# Nanobody variants against an S4-like RNA-binding protein

Target, an S4-like RNA-binding protein from Mycoplasmatota (possibly a single domain): MNNEIFLKDEYITIGQLLKKIGLIDTGGQAKAYLISTKILINDKKPKGRSAKVKIGDIVWVNNKVFVIKKLENQYEK

Starting nanobody, 115 residues: QLQLVESGGGLVQAGGSMRLSCAASRNIDNYLVGWHRQAPGKQRELVAKIVLSNTTYADSVKGRFTISRDNTKNTVYLQMNSLKVEDTAVYYCAAWTGFEKGPYWGQGTQVTVSS

Predicted starting complex, target first:
Amino acid sequence: MNNEIFLKDEYITIGQLLKKIGLIDTGGQAKAYLISTKILINDKKPKGRSAKVKIGDIVWVNNKVFVIKKLENQYEK
Amino acid sequence: QLQLVESGGGLVQAGGSMRLSCAASRNIDNYLVGWHRQAPGKQRELVAKIVLSNTTYADSVKGRFTISRDNTKNTVYLQMNSLKVEDTAVYYCAAWTGFEKGPYWGQGTQVTVSS
Repeated sequence: MNNEIFLKDEYITIGQLLKKIGLIDTGGQAKAYLISTKILINDKKPKGRSAKVKIGDIVWVNNKVFVIKKLENQYEK
Repeated sequence: QLQLVESGGGLVQAGGSMRLSCAASRNIDNYLVGWHRQAPGKQRELVAKIVLSNTTYADSVKGRFTISRDNTKNTVYLQMNSLKVEDTAVYYCAAWTGFEKGPYWGQGTQVTVSS
């Protein structure tokens, strides 16, 4: 499981993150997953699947840790 | 139960260097590991932390201290360069995995910087 998550934008929602890292298969599963699983964004529990996860945040899921980094792009003409 | 053992402390002249080690009793690859320090009469303060490849430093040590890890030895290091008398403290290693019991703390190692 890749514990470094690269974003091209400034943020992603926690629901999108869970899908991106393969812990849920569809966005519809996010609500149930958040209810059944202990998750922190930095030091706070997300209120729902739309909670924002930003560059530089640390996310814990069931004692697994993920760090959120900016995807660095090289410009081409 | 995770056990952490710090080593590498001692007496060093100002301007000198020292490397602290935090050896874990089991794999800590997914832990947030931090070095904290406590000078006499002061509150314990975060010095540096590492989680995966991400590192963070207190302003007072930035550019002088480097936190790193050796995945094969379950060990996190604090390389301390350009030491100052104000760096004198007991240095503690801490590790944390979010919701589980923790942080786990080591017993500390004394660093004394003499002028």

The target site consists of strand residues E4, I39, L40, G56, I58, W60, K64, V65, V67 and K69, with N3, K38, N62 and N63 in loops. Numbering runs sequentially along each chain and follows no antibody scheme.

All structures and binding outcomes here are computed, not measured. Each mutant is built on the template, meaning the best design so far. The first template is the starting nanobody, which has no reliable placement on the target.

## 1. G98W/E100F

Both swaps put aromatic rings into CDR3, where the original residues have no assignable contacts. Their predicted effect on binding, judged against the template, is a reduction. The mutant also lacks a reliable placement, so no contacts explain the result.

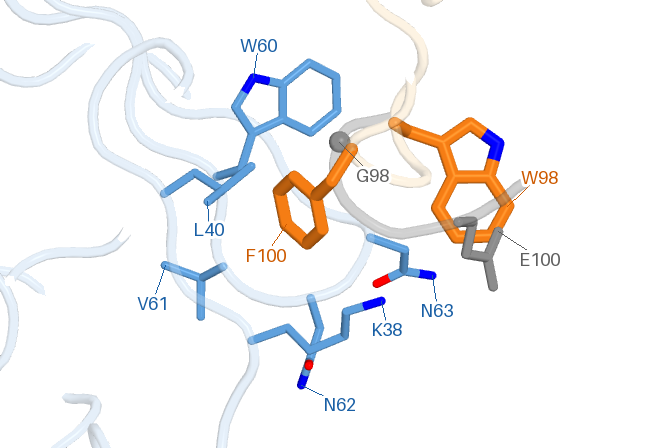
G98W/E100F, with old side chains in gray, new ones in orange, and target residues including K38, L40 and W60 in blue. The close-ups each come from a single predicted structure, whose polar contacts are dashed; the text counts only contacts that most of the models share.

## 2. G98P

Proline replaces the same CDR3 glycine, whose contacts are still undefined. With this swap, affinity is expected to increase greatly. P98 rests against target L40 and W60, and its backbone hydrogen-bonds to target K38. The ring probably restrains a flexible loop while supplying a compact nonpolar surface. This mutant becomes the template.

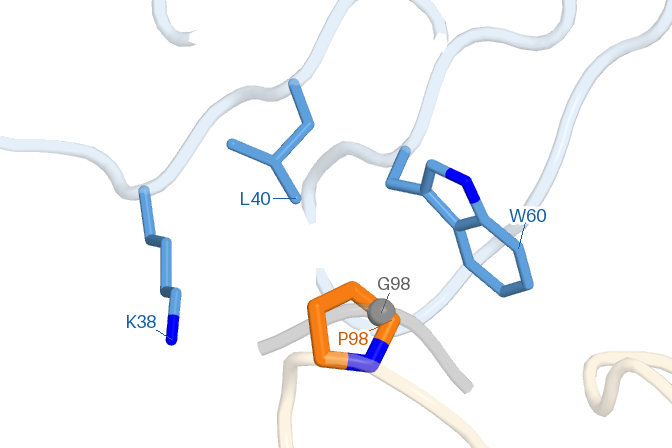
G98P beside target K38, L40 and W60.

## 3. T97N

T97, in CDR3, only grazes target W60. For T97N, the computed binding call is weakened relative to the template. N97 packs against that tryptophan and binder F99 reaches target I39 and L40, but hydrogen bonds to target N3 and K38 disappear elsewhere. These mixed changes offer no single clear cause.

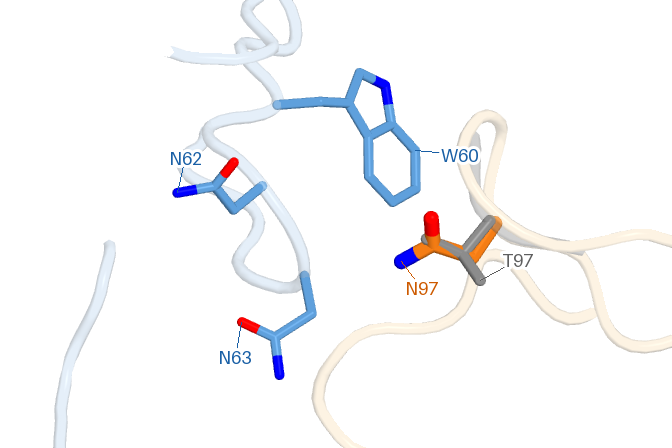
T97N with target W60, N62 and N63.

## 4. L52V/N54L

In CDR2, L52 contacts target N3, V65, F66 and V67, while N54 meets target V67. The pair of swaps is a predicted gain for binding. V52 keeps all those partners except F66, and L54 stays on V67. Leucine plausibly suits this nonpolar patch better than an amide does, though this mutant alone cannot apportion credit. Both swaps carry forward.

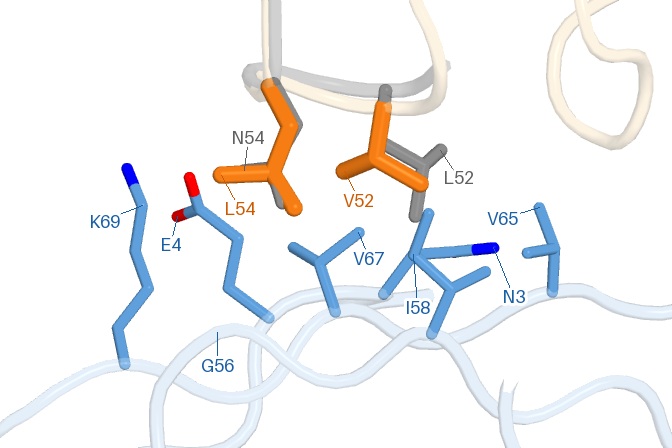
L52V/N54L among target residues including N3, I58, V65 and V67.

## 5. V52G

V52 lies against target N3, V65 and V67. The glycine variant is predicted to bind far worse. Only a faint contact with V67 survives, so removing the side chain likely leaves a gap over the target's valines.

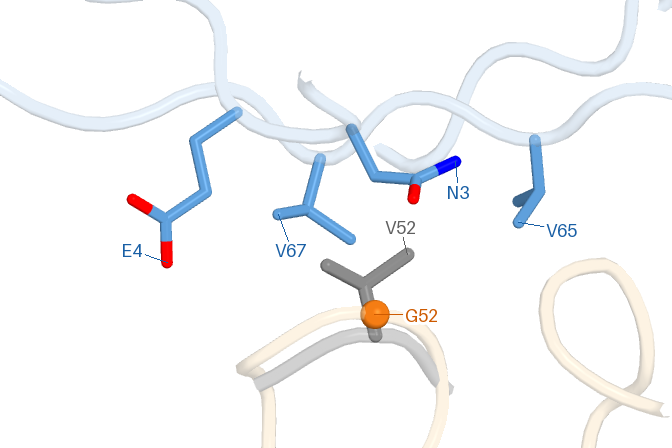
V52G with target N3, E4, V65 and V67.

## 6. V52L

This swap restores leucine where V52 meets target N3, V65 and V67. Its modelled effect on binding, judged against the template, is a reduction. L52 regains target F66, but binder N30 loses its hydrogen bond to target N3. The longer side chain may disturb its neighbours. Valine appears to be the best-fitting size of the three tried.

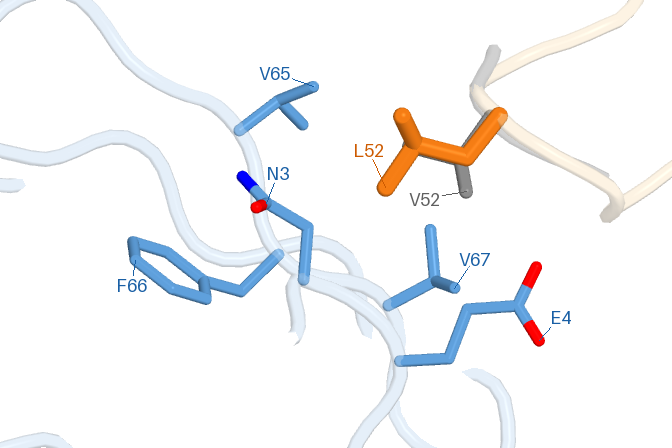
V52L near target N3, V65, F66 and V67.

## 7. F99L

F99, in CDR3, touches target K38, W60, V61 and N63. With leucine here, affinity is expected to decrease. L99 contacts target K38, N62 and N63 but misses W60 and V61. A broad aromatic ring probably covers the tryptophan better than a branched chain can.

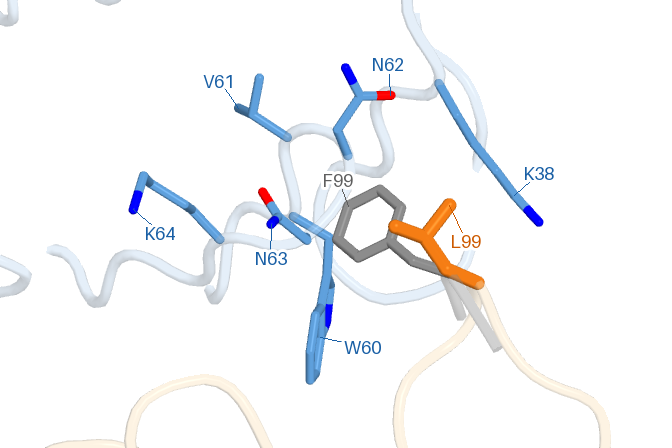
F99L with target K38, W60, V61, N62 and N63.

## 8. T97H

Histidine replaces T97, which still only brushes target W60. The computed binding call is improved relative to the template. H97 packs against target W60 and N63 and hydrogen-bonds to the backbone of target N62. Binder F99 trades target V61 and N63 for I39 and L40, while binder P98 loses its hydrogen bond to target K38. A ring that offers both packing and a polar bond seems to outweigh the losses. H97 joins the template.

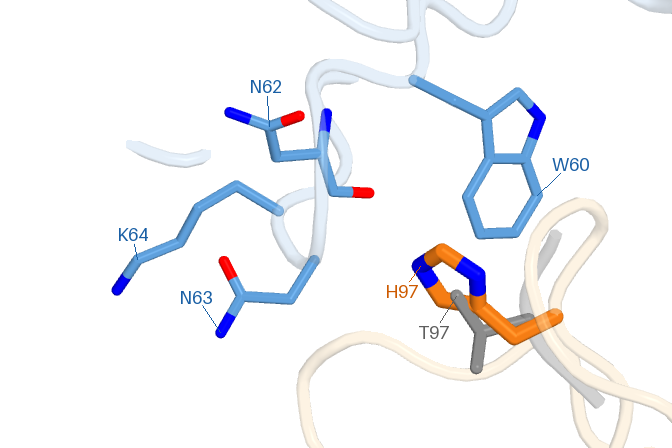
T97H beside target W60, N62, N63 and K64.

## 9. H97N

H97 engages target W60, N63 and the N62 backbone. The asparagine variant is predicted to bind worse. It keeps only the W60 contact, suggesting that the shorter amide cannot also reach the target loop.

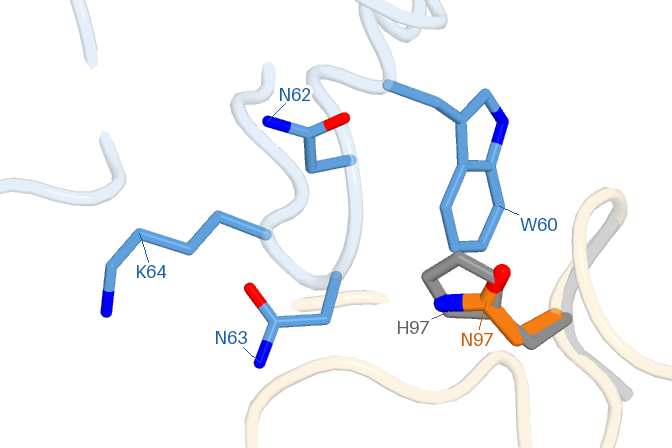
H97N with target W60, N62, N63 and K64.

## 10. H97N/K101E

H97, on target W60, N62 and N63, again becomes asparagine. The second swap reverses the charge of CDR3 residue K101, which has no lasting target contact. Together they are a predicted loss for binding. N97 again holds only W60, and E101 finds no partner. The missing histidine is the likely cause, since H97N also loses on its own.

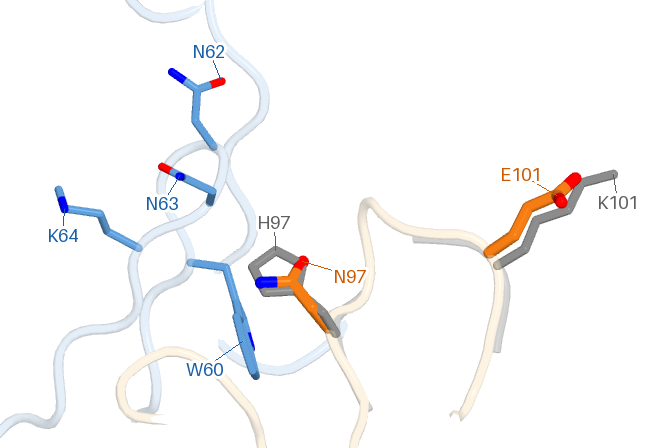
H97N/K101E, shown with target W60, N62, N63 and K64.

## 11. L54Y

In the current template, L54 sits on target I58 and V67. The tyrosine variant is predicted to bind about equally. Y54 leaves I58, contacts target G56, V67 and K69, and hydrogen-bonds to the backbone of target I68. The new interactions may simply offset the lost nonpolar contact. The template keeps leucine.

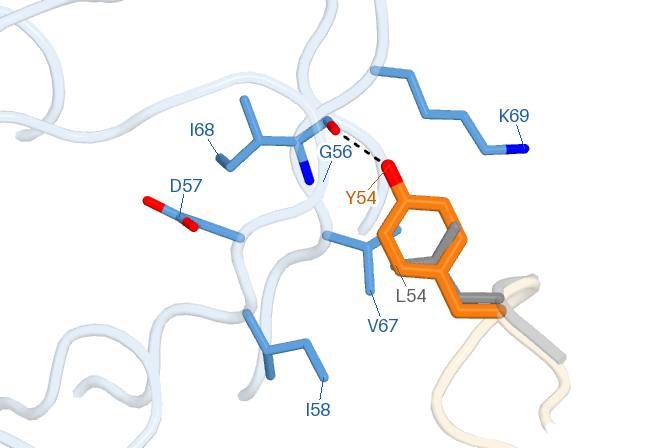
L54Y near target G56, I58, V67, I68 and K69.

## 12. L32E/T56Y

Binder L32, in CDR1, skims target W60, while binder T56, in CDR2, has no persistent partner. The predicted effect of these swaps on binding is neutral. E32 remains marginal and Y56 makes no steady contact, so both positions seem peripheral. Neither swap is kept.

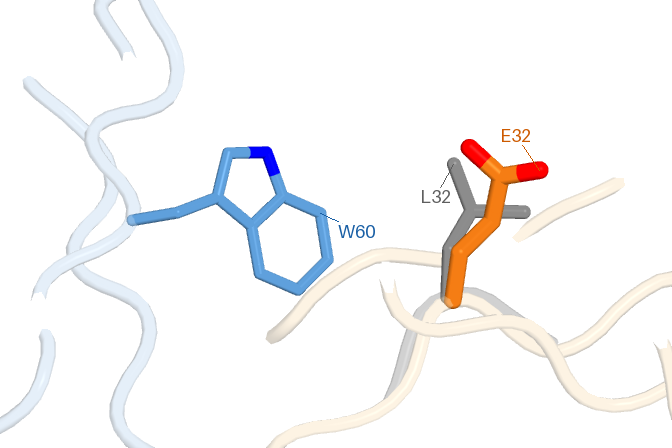
L32E beside target W60.

## 13. F99G

F99 now spans target K38, I39, L40, W60 and N62. With glycine in its place, affinity is expected to fall sharply. G99 holds none of these contacts, and the hydrogen bond from binder H97 moves from the backbone of target N62 to that of N63. Losing the ring probably uncovers a broad patch and may loosen CDR3.

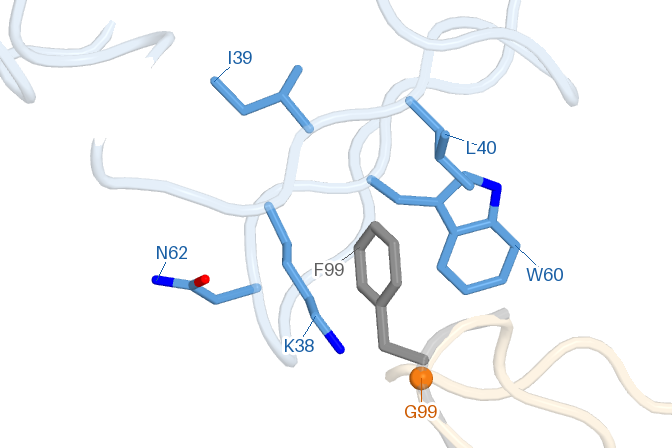
F99G with target K38, I39, L40, W60 and N62.

## 14. V51I/S53W

In CDR2, V51 rests on target I58, V65 and V67, and S53 hydrogen-bonds to target E4 and K69. The double swap is a modelled loss for binding. I51 exchanges target V67 for W60, while W53 bonds to and lies against E4 but loses K69. Breaking serine's link between two charged residues may be costly, although the two swaps are not tested separately.

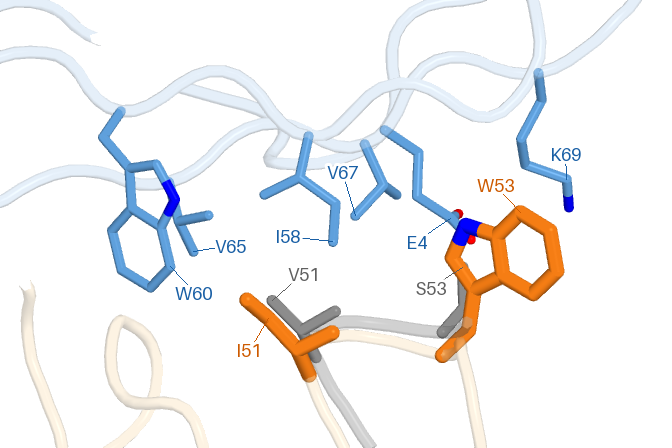
V51I/S53W with target E4, I58, W60, V65, V67 and K69.

## 15. L54W/F99I

L54 contacts target I58 and V67, and F99 covers target K38, I39, L40, W60 and N62. The double variant is predicted to bind far worse. W54 meets target G56, V67 and K69, but I99 retains only N62. Binder N30 loses its hydrogen bonds to target N3 and V65, gaining one to the N63 backbone, and binder K101 approaches the like charge of target K38. Earlier losses at position 99 make F99I the likelier cause, though L54W may contribute.

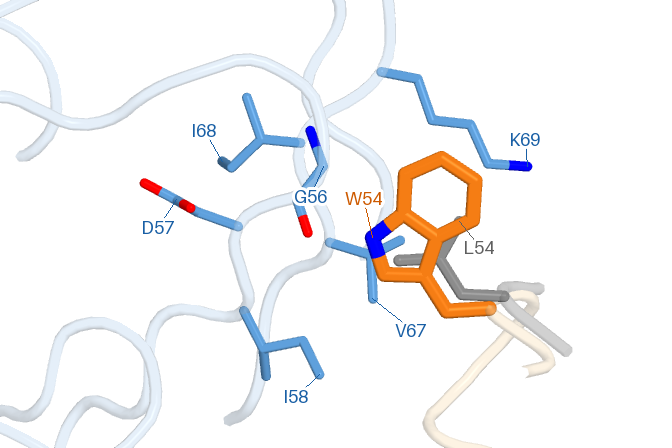
L54W near target G56, I58, V67 and K69.

## 16. H97D

Aspartate replaces the histidine that contacts target W60, N63 and the N62 backbone. The predicted effect on binding, judged against the template, is a reduction. D97 makes only glancing contact with W60 and N62. A short carboxylate probably packs poorly against tryptophan and is costly to remove from water.

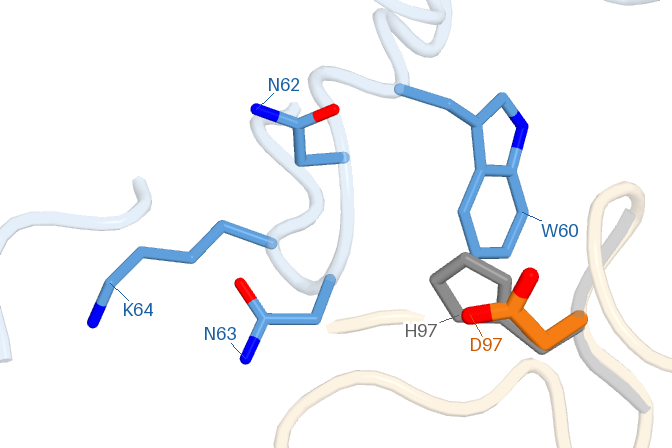
H97D with target W60, N62, N63 and K64.

## The final design and what the target favors

The best design is mutant 8, which carries L52V/N54L/T97H/G98P. It has a confidently modelled interface and is predicted to bind far better than the start.

Final sequence: QLQLVESGGGLVQAGGSMRLSCAASRNIDNYLVGWHRQAPGKQRELVAKIVVSLTTYADSVKGRFTISRDNTKNTVYLQMNSLKVEDTAVYYCAAWHPFEKGPYWGQGTQVTVSS

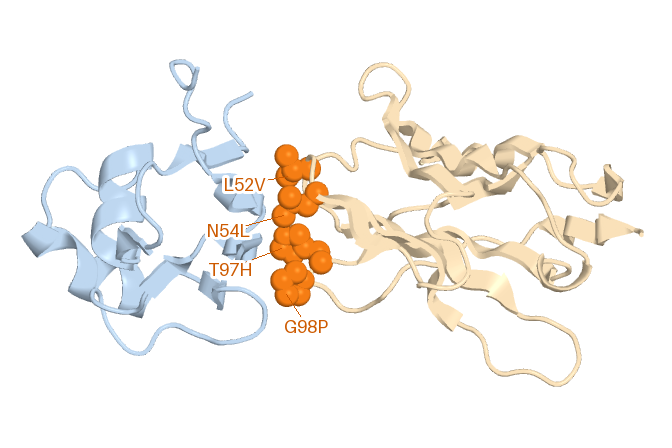
The final complex, with the target in pale blue, the binder in pale orange and side chains that differ from the start as orange spheres.

The predictions favor a CDR3 that gathers rings around target W60. Binder W96, H97, P98 and F99 all touch it. Position 97 does best with a ring that also hydrogen-bonds to the target loop, 98 with a rigid proline, and 99 with an aromatic side chain broad enough to reach target K38 through L40.

In CDR2, they favor nonpolar cover over target I58, V65 and V67, supplied by binder V51, V52 and L54. Valine outperforms both glycine and leucine at 52, while 54 accepts leucine or tyrosine. Small polar residues complete the interface: binder S53 bonds to target E4 and K69, and binder N30, in CDR1 and never swapped, bonds to target N3 and the V65 backbone.

The predictions argue against glycine at binder positions 52, 98 and 99, aliphatic replacements for F99, short polar or acidic side chains at 97, and enlarging 51 and 53 together.